How do you grip a surface crowded with lysines and arginines? Their long, positively charged side chains are comfortable in water, and at this site they share space with aromatic rings and small nonpolar groups. That is the chemical problem posed by our target, a UpxY family transcription antiterminator from Bacteroidota. Every structure and binding outcome here is computed, not measured.

The target: MGEVMDSAKWYAVYTKPRNEKKVYTRLVEKGIETFLPLQKRLKHWSDRKKWVEEPLFRSYIFVRVEPKQYYDVLNTMGVVRYVTFEGKAVAIPDKQIEQIKQLLVQDIEIEAVEGYIEPGTKVVVRFGSLQGVEGEMVEHSGKKKVVIRIEHISHSLLVTLPAEYVVVKR

The starting design, a 77-residue minibinder: DRFLELFRRFAGYDILFELEELRRFVRAGEFSREELDEFFRDLEEDLIEEFGGEVSEEEIRDFVEELRDFFQRLRDQ

Here is the predicted structure of the unmutated complex.
Amino acid sequence: MGEVMDSAKWYAVYTKPRNEKKVYTRLVEKGIETFLPLQKRLKHWSDRKKWVEEPLFRSYIFVRVEPKQYYDVLNTMGVVRYVTFEGKAVAIPDKQIEQIKQLLVQDIEIEAVEGYIEPGTKVVVRFGSLQGVEGEMVEHSGKKKVVIRIEHISHSLLVTLPAEYVVVKR
Amino acid sequence: DRFLELFRRFAGYDILFELEELRRFVRAGEFSREELDEFFRDLEEDLIEEFGGEVSEEEIRDFVEELRDFFQRLRDQ
Repeated sequence: MGEVMDSAKWYAVYTKPRNEKKVYTRLVEKGIETFLPLQKRLKHWSDRKKWVEEPLFRSYIFVRVEPKQYYDVLNTMGVVRYVTFEGKAVAIPDKQIEQIKQLLVQDIEIEAVEGYIEPGTKVVVRFGSLQGVEGEMVEHSGKKKVVIRIEHISHSLLVTLPAEYVVVKR
Repeated sequence: DRFLELFRRFAGYDILFELEELRRFVRAGEFSREELDEFFRDLEEDLIEEFGGEVSEEEIRDFVEELRDFFQRLRDQ
């Protein structure tokens, strides 16, 4: 018997609205490695504050599957489809998934934006727990932010960092 | 109109984006009656948790019921 190589790859999966957490639970119960990026947001009401966890990318969830598991994902209630290019599911680099996870464990302002963002100056984070993260410096809503583009979904993450933490990438 | 007042108050909870996405699915025939009931039950629970100190639970239920009725009619078209 030959060695079975790890052929599992990460894919983005589109879900019905407000079904992200339900789909996460259903996929995990099927033994499918699943990542639902959740963002903690501090909401301010009158005289109170509350932390709320919301999907970072509404209607998207990430799964790591081998070809044998392809239809198990599609047969899960609340799943609409894989994100595809020309009819074929497109793998997301493991590095990108790890980068998203790295960003989400930080106590920093992150905004997910759908659509095109003009290219900015290529930068790398020099200091702090995000050291080594690469992106593009842009001005958005009157503030300088680091853009991290998410491959194969039309979303980018806008990260607010102190300007001194970031340097131009050569 | 009380409904519109509540709608504007809840706008900061990102309700507009969720309802616009829901509208797309409902028009495409991709949201069952059971899925709509679940969606609005979850929305009602979230609104009560977030706004229950500012808006009575009855008012929140009435607001959500109006939304539910709208989307049920949209689905039935």

Each round mutates the running best, initially this design, and is compared with it. Residues belong to the binder unless identified as the target's.

Problem 1: Is predicted binding increased, decreased or unchanged by F17->Y + E21->V + F31->M?

Solution: Increased, and this becomes the running best. In helix 2, Y17 rests against target R58 as phenylalanine did. V21 gives up glutamate's hydrogen bond to target Y14 but stays against target P17, a ring that plausibly suits a nonpolar neighbour. In the following loop, M31 keeps target P17 and lets go of target K16. The whole binder also shifts, so no single mutation earns the credit.

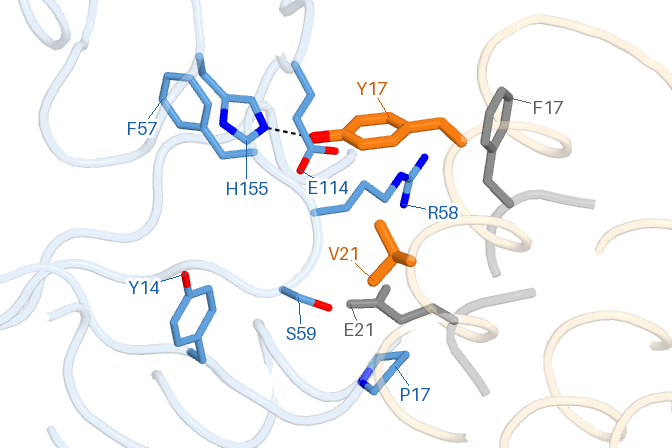
F17->Y + E21->V near target Y14, P17 and R58, with old side chains gray, new ones orange and target residues blue. Throughout, dashed lines are the polar contacts of just the one model drawn; the text follows the consensus of the predictions, so the two can differ.

Problem 2: In the model, does E35->D + E50->D + G52->P tighten or loosen the complex?

Solution: It tightens the modelled complex, and all three carry forward. In helix 3, D35 preserves the salt bridge to target K16. Position 50 trades a bridge to target K43 and packing against target W45 for a bridge to target K50. Loop position 52 has no lasting contact either way, though proline may stiffen the backbone.

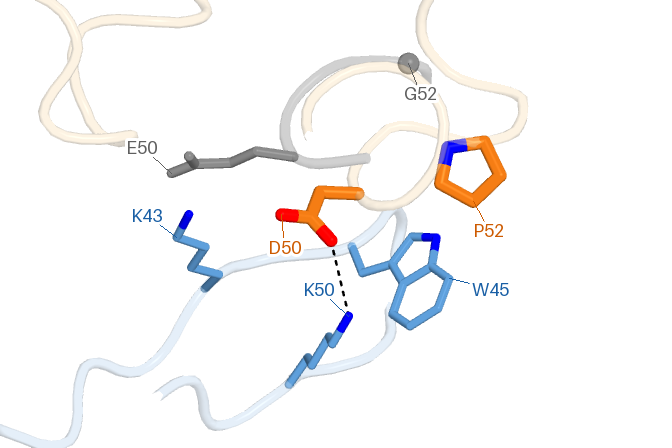
E50->D + G52->P, shown with target K43, W45 and K50.

Problem 3: After R24->D + F25->L, does predicted binding go down?

Solution: Yes, it goes down, so the running best stands. In helix 2, R24 forms a salt bridge with target E114, which aspartate cannot do. F25 lies against target Y14, P17, S59 and V80, whereas the smaller leucine reaches only target P17 and V80. Either loss could contribute.

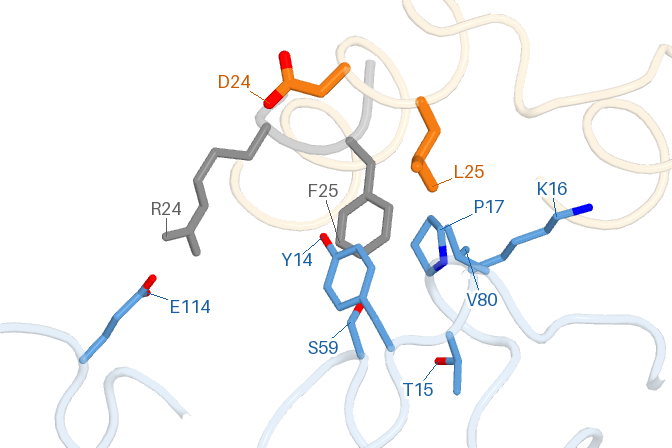
R24->D + F25->L beside target Y14, P17, S59, V80 and E114.

Problem 4: Is predicted binding gained or reduced with E20->R + E30->I + D42->E?

Solution: Gained, giving a new running best. Loop residue I30 surrenders a salt bridge to target R81 but offers target V80 a nonpolar partner. In helix 3, E42 keeps the bridge to target K22, and its longer chain also leans on target R18. Position 20 makes no steady contact before or after. Better packing is a plausible explanation.

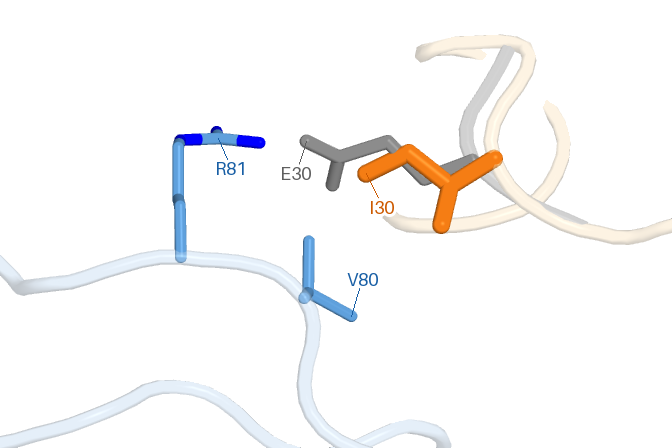
E30->I next to target V80 and R81.

Problem 5: Is E18->D + R24->K + E49->Q expected to favour or disfavour binding?

Solution: It strongly disfavours predicted binding and is dropped. The helix 2 swaps preserve their salt bridges, D18 with target R18 and R58, and K24 with target E114. In helix 3, however, neutral Q49 only grazes target K50, formerly its charged partner. That lost pairing is a suspect, although the shorter side chains at 18 and 24 may also matter.

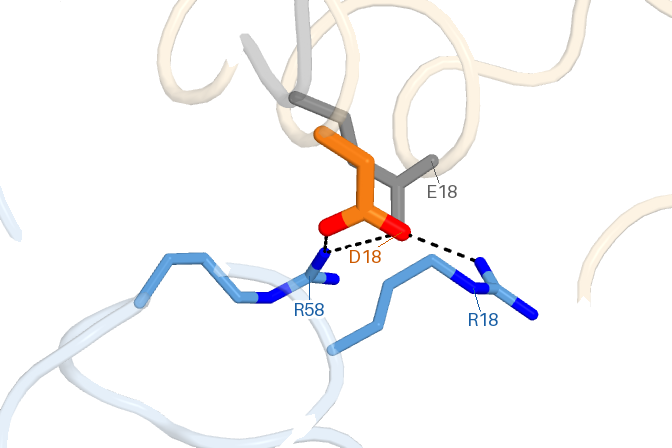
E18->D with target R18 and R58.

Problem 6: Is R23->F + E44->Q predicted to strengthen or weaken binding?

Solution: Neither; predicted binding stays about the same, and the running best is retained. Positions 23 in helix 2 and 44 in helix 3 have no persistent target contact in either version, which probably explains why removing their charges matters so little.

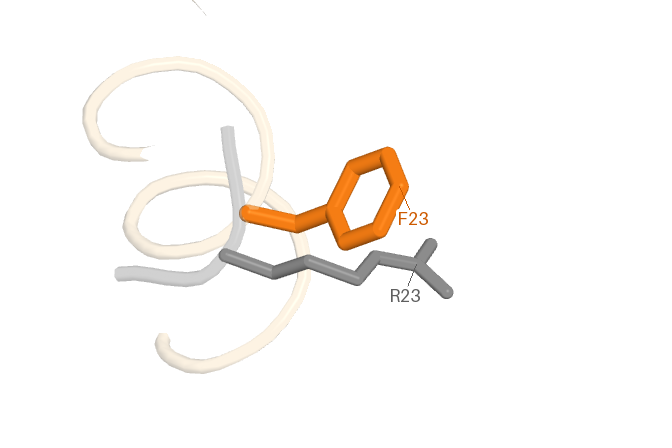
R23->F, with no target residue near enough to draw.

Problem 7: Does M31->W + E49->D leave computed binding increased, decreased or unchanged?

Solution: Greatly decreased, so neither is kept. D49 retains the negative charge but loses the bridge to target K50, suggesting that reach matters here. Bulky W31 touches target K16 as well as P17, while V21, L22 and F25 all lose their hold on that proline. The tryptophan may be crowding out its neighbours.

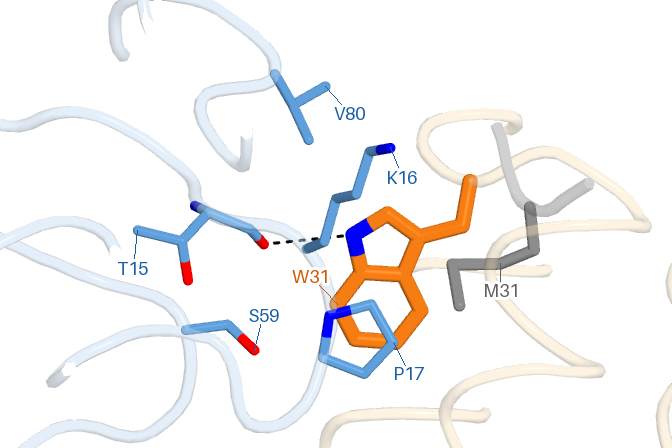
M31->W near target K16, P17 and V80.

Problem 8: Does E38->W + E42->D + E49->W tighten or loosen the modelled complex?

Solution: It loosens it, and the variant is set aside. All three mutations lie in helix 3. W38 lies against target R18 and K22 but cannot form glutamate's salt bridge to the latter. D42 switches its bridge from target K22 to target R18, and W49 abandons target K50, merely brushing target R48. Aromatic bulk seems a poor exchange for these charge pairs.

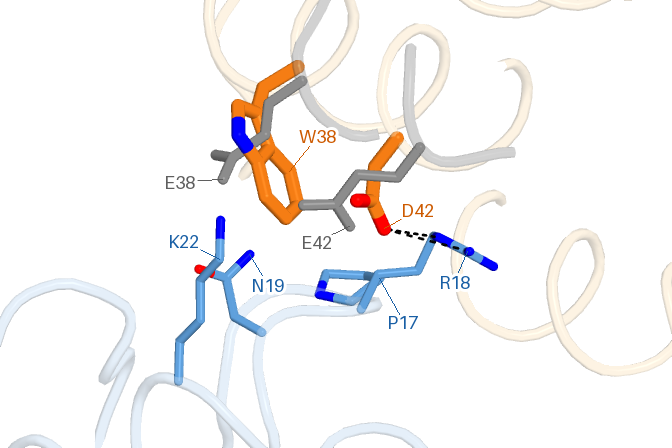
E38->W + E42->D alongside target R18 and K22.

Problem 9: With Y17->R + F39->R + L43->P, is binding expected to go down?

Solution: Yes, sharply, and the running best stays. R17 leaves target R58 to pair with target E111. R39 still contacts target P17 and R18, but brings positive charge close to target R18 and R58. Position 43 loses its faint touch on target R18, and proline may distort helix 3. The binder shifts, and any of these changes could be responsible.

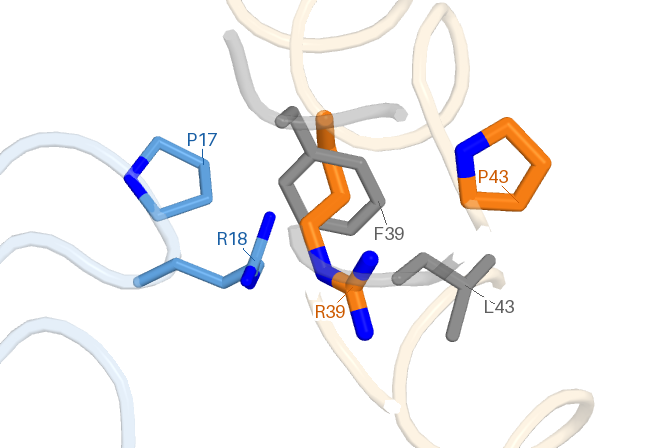
F39->R + L43->P with target P17 and R18.

Problem 10: Is modelled binding gained or reduced with Y17->D + V21->I + L22->I?

Solution: Reduced, so these are discarded. Y17 lies along target R58 and hydrogen-bonds to its backbone; short D17 hardly reaches it, despite the complementary charge. Position 21 moves from target P17 to target R58, while I22 keeps leucine's contact with target P17. Shape may count for more than charge at 17.

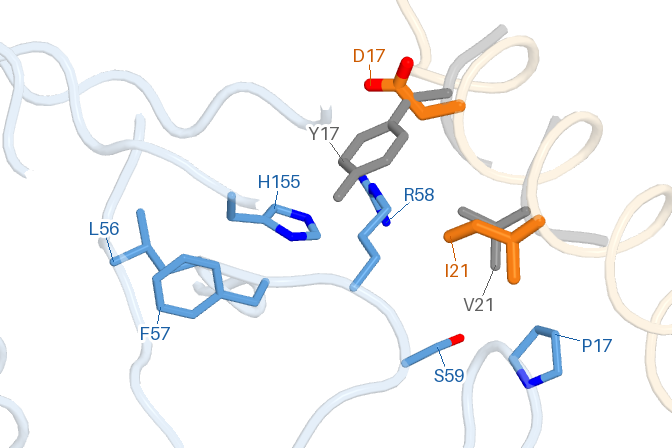
Y17->D + V21->I near target P17, R58 and H155.

Problem 11: Does I30->L + F51->L favour or disfavour predicted binding?

Solution: It does neither to any clear degree, and the running best is unchanged. Both loop positions keep their partners, target V80 for position 30 and target W45 for position 51. Leucine apparently supplies adequate nonpolar surface at each.

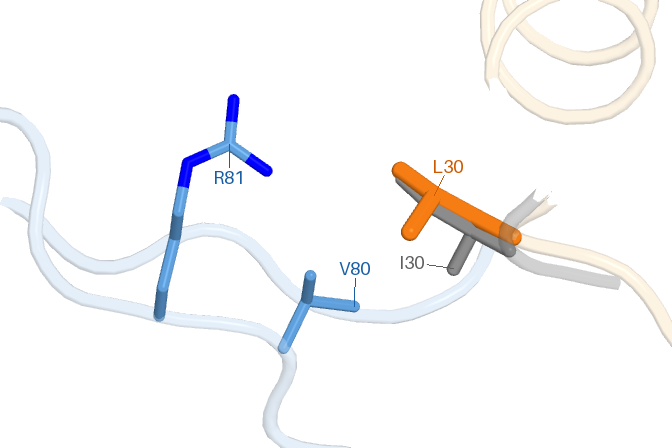
I30->L beside target V80 and R81.

Problem 12: Is Y17->L + D35->A + E54->K predicted to strengthen or weaken binding?

Solution: Predicted to weaken it greatly, so it goes no further. The variant cannot be placed reliably on the target, leaving only the old contacts as clues. Y17 hydrogen-bonds to the backbone of target R58, D35 pairs with target K16, and loop residue E54 touches target W45 and hydrogen-bonds to target S46. The replacements remove a hydroxyl, delete one negative charge and reverse another, plausibly undoing several anchors together.

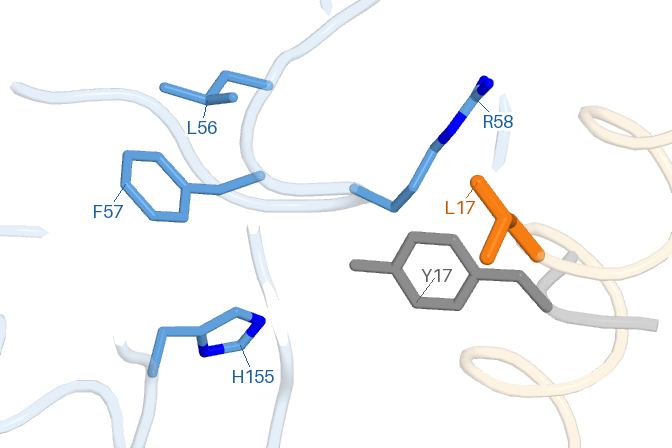
Y17->L with target F57, R58 and H155.

Problem 13: Is expected binding increased, decreased or unchanged by E42->K + D50->E?

Solution: Decreased by a wide margin, and both are rejected. K42 still touches target R18 but loses the bridge to target K22, putting a positive charge among positive neighbours. E50 gains packing and a backbone hydrogen bond with target W45, yet forfeits the bridges that D50 makes to target K43 and K50 in the running best. The new contacts apparently do not compensate.

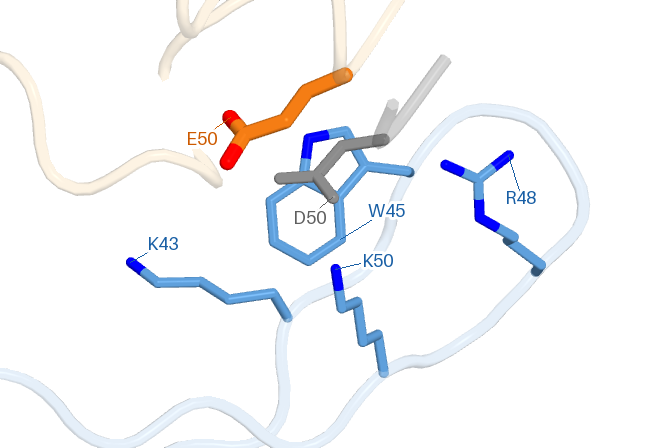
D50->E near target K43, W45 and K50.

Problem 14: In the model, does E42->Q + F51->D tighten or loosen the complex?

Solution: It loosens the modelled complex, so the running best holds. Q42 resembles glutamate in size and stays against target R18, but has no charge to pair with target K22. D51 still touches target W45, though a carboxylate is probably a poorer match for that ring than phenylalanine. V21 and L22 also slip off target P17.

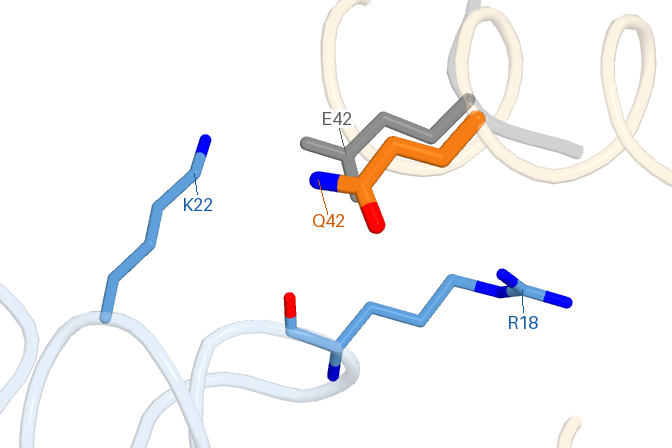
E42->Q beside target R18 and K22.

Problem 15: After D14->P + A28->E, does computed binding go down?

Solution: No, it goes up, and both helix 2 mutations are kept. P14 replaces a salt bridge to target R58 with packing against it, and removes a negative charge near target E54. Where alanine had no steady partner, E28 pairs with target R81. The binder shifts, bringing Y17 against target E114 and H155 while R24 loses its bridge to target E114. Reduced repulsion, the new charge pair and the repositioning could each help.

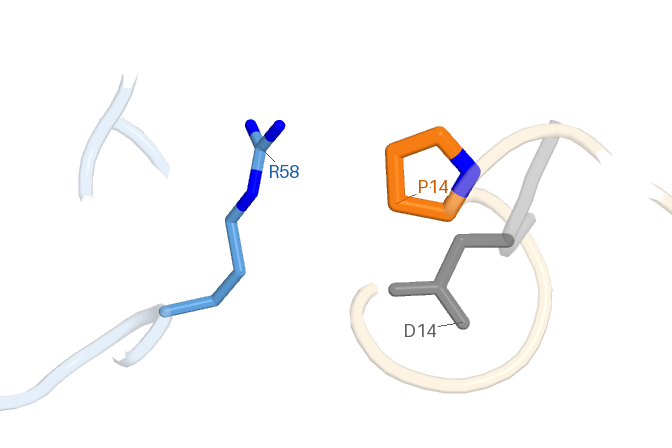
D14->P with target R58, the old binder overlaid on the new pose.

The overall best design combines rounds 1, 2, 4 and 15. It is predicted to bind far better than the start, with a confidently modelled interface.

Its sequence: DRFLELFRRFAGYPILYELRVLRRFVREGIMSREDLDEFFRELEEDLIEDFPGEVSEEEIRDFVEELRDFFQRLRDQ

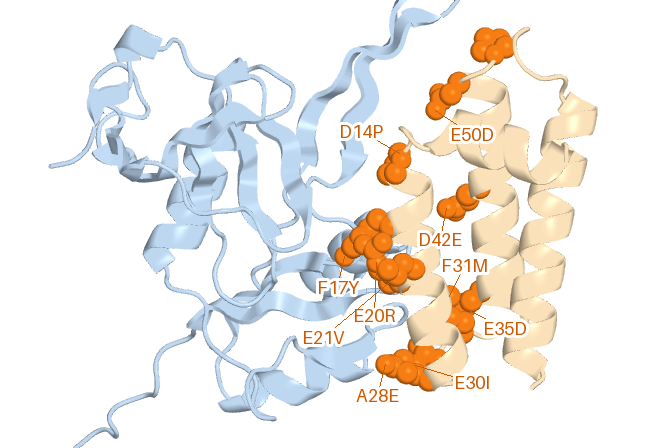
The whole final complex, with the target pale blue, the binder pale orange and side chains that differ from the start as orange spheres.

So what does this target want? Because mutations arrive in groups, each position's preference is an inference. The predictions favour a nonpolar cluster around target P17, built from V21, L22, F25, M31 and F39, with isoleucine or leucine at 30 against target V80. They also favour tyrosine at 17, which both covers target R58 and hydrogen-bonds to its backbone, with P14 alongside.

Around that cluster, they favour acids of suitable length: E18 for target R18 and R58, E28 for target R81, D35 for target K16, E38 and E42 for target K22, D46 for target R18, E49 for target K50, and D50 for target K43. R20 supplies the opposite charge for target E114.

The changes to avoid, by these predictions, are positive charges at 39 or 42, tryptophan at 31, loss of the rings at 17 or 25, and neutral residues at 42 or 49. Even swapping one acid for another deserves care, since the models favour the longer glutamate at 42 and 49 but the shorter aspartate at 50.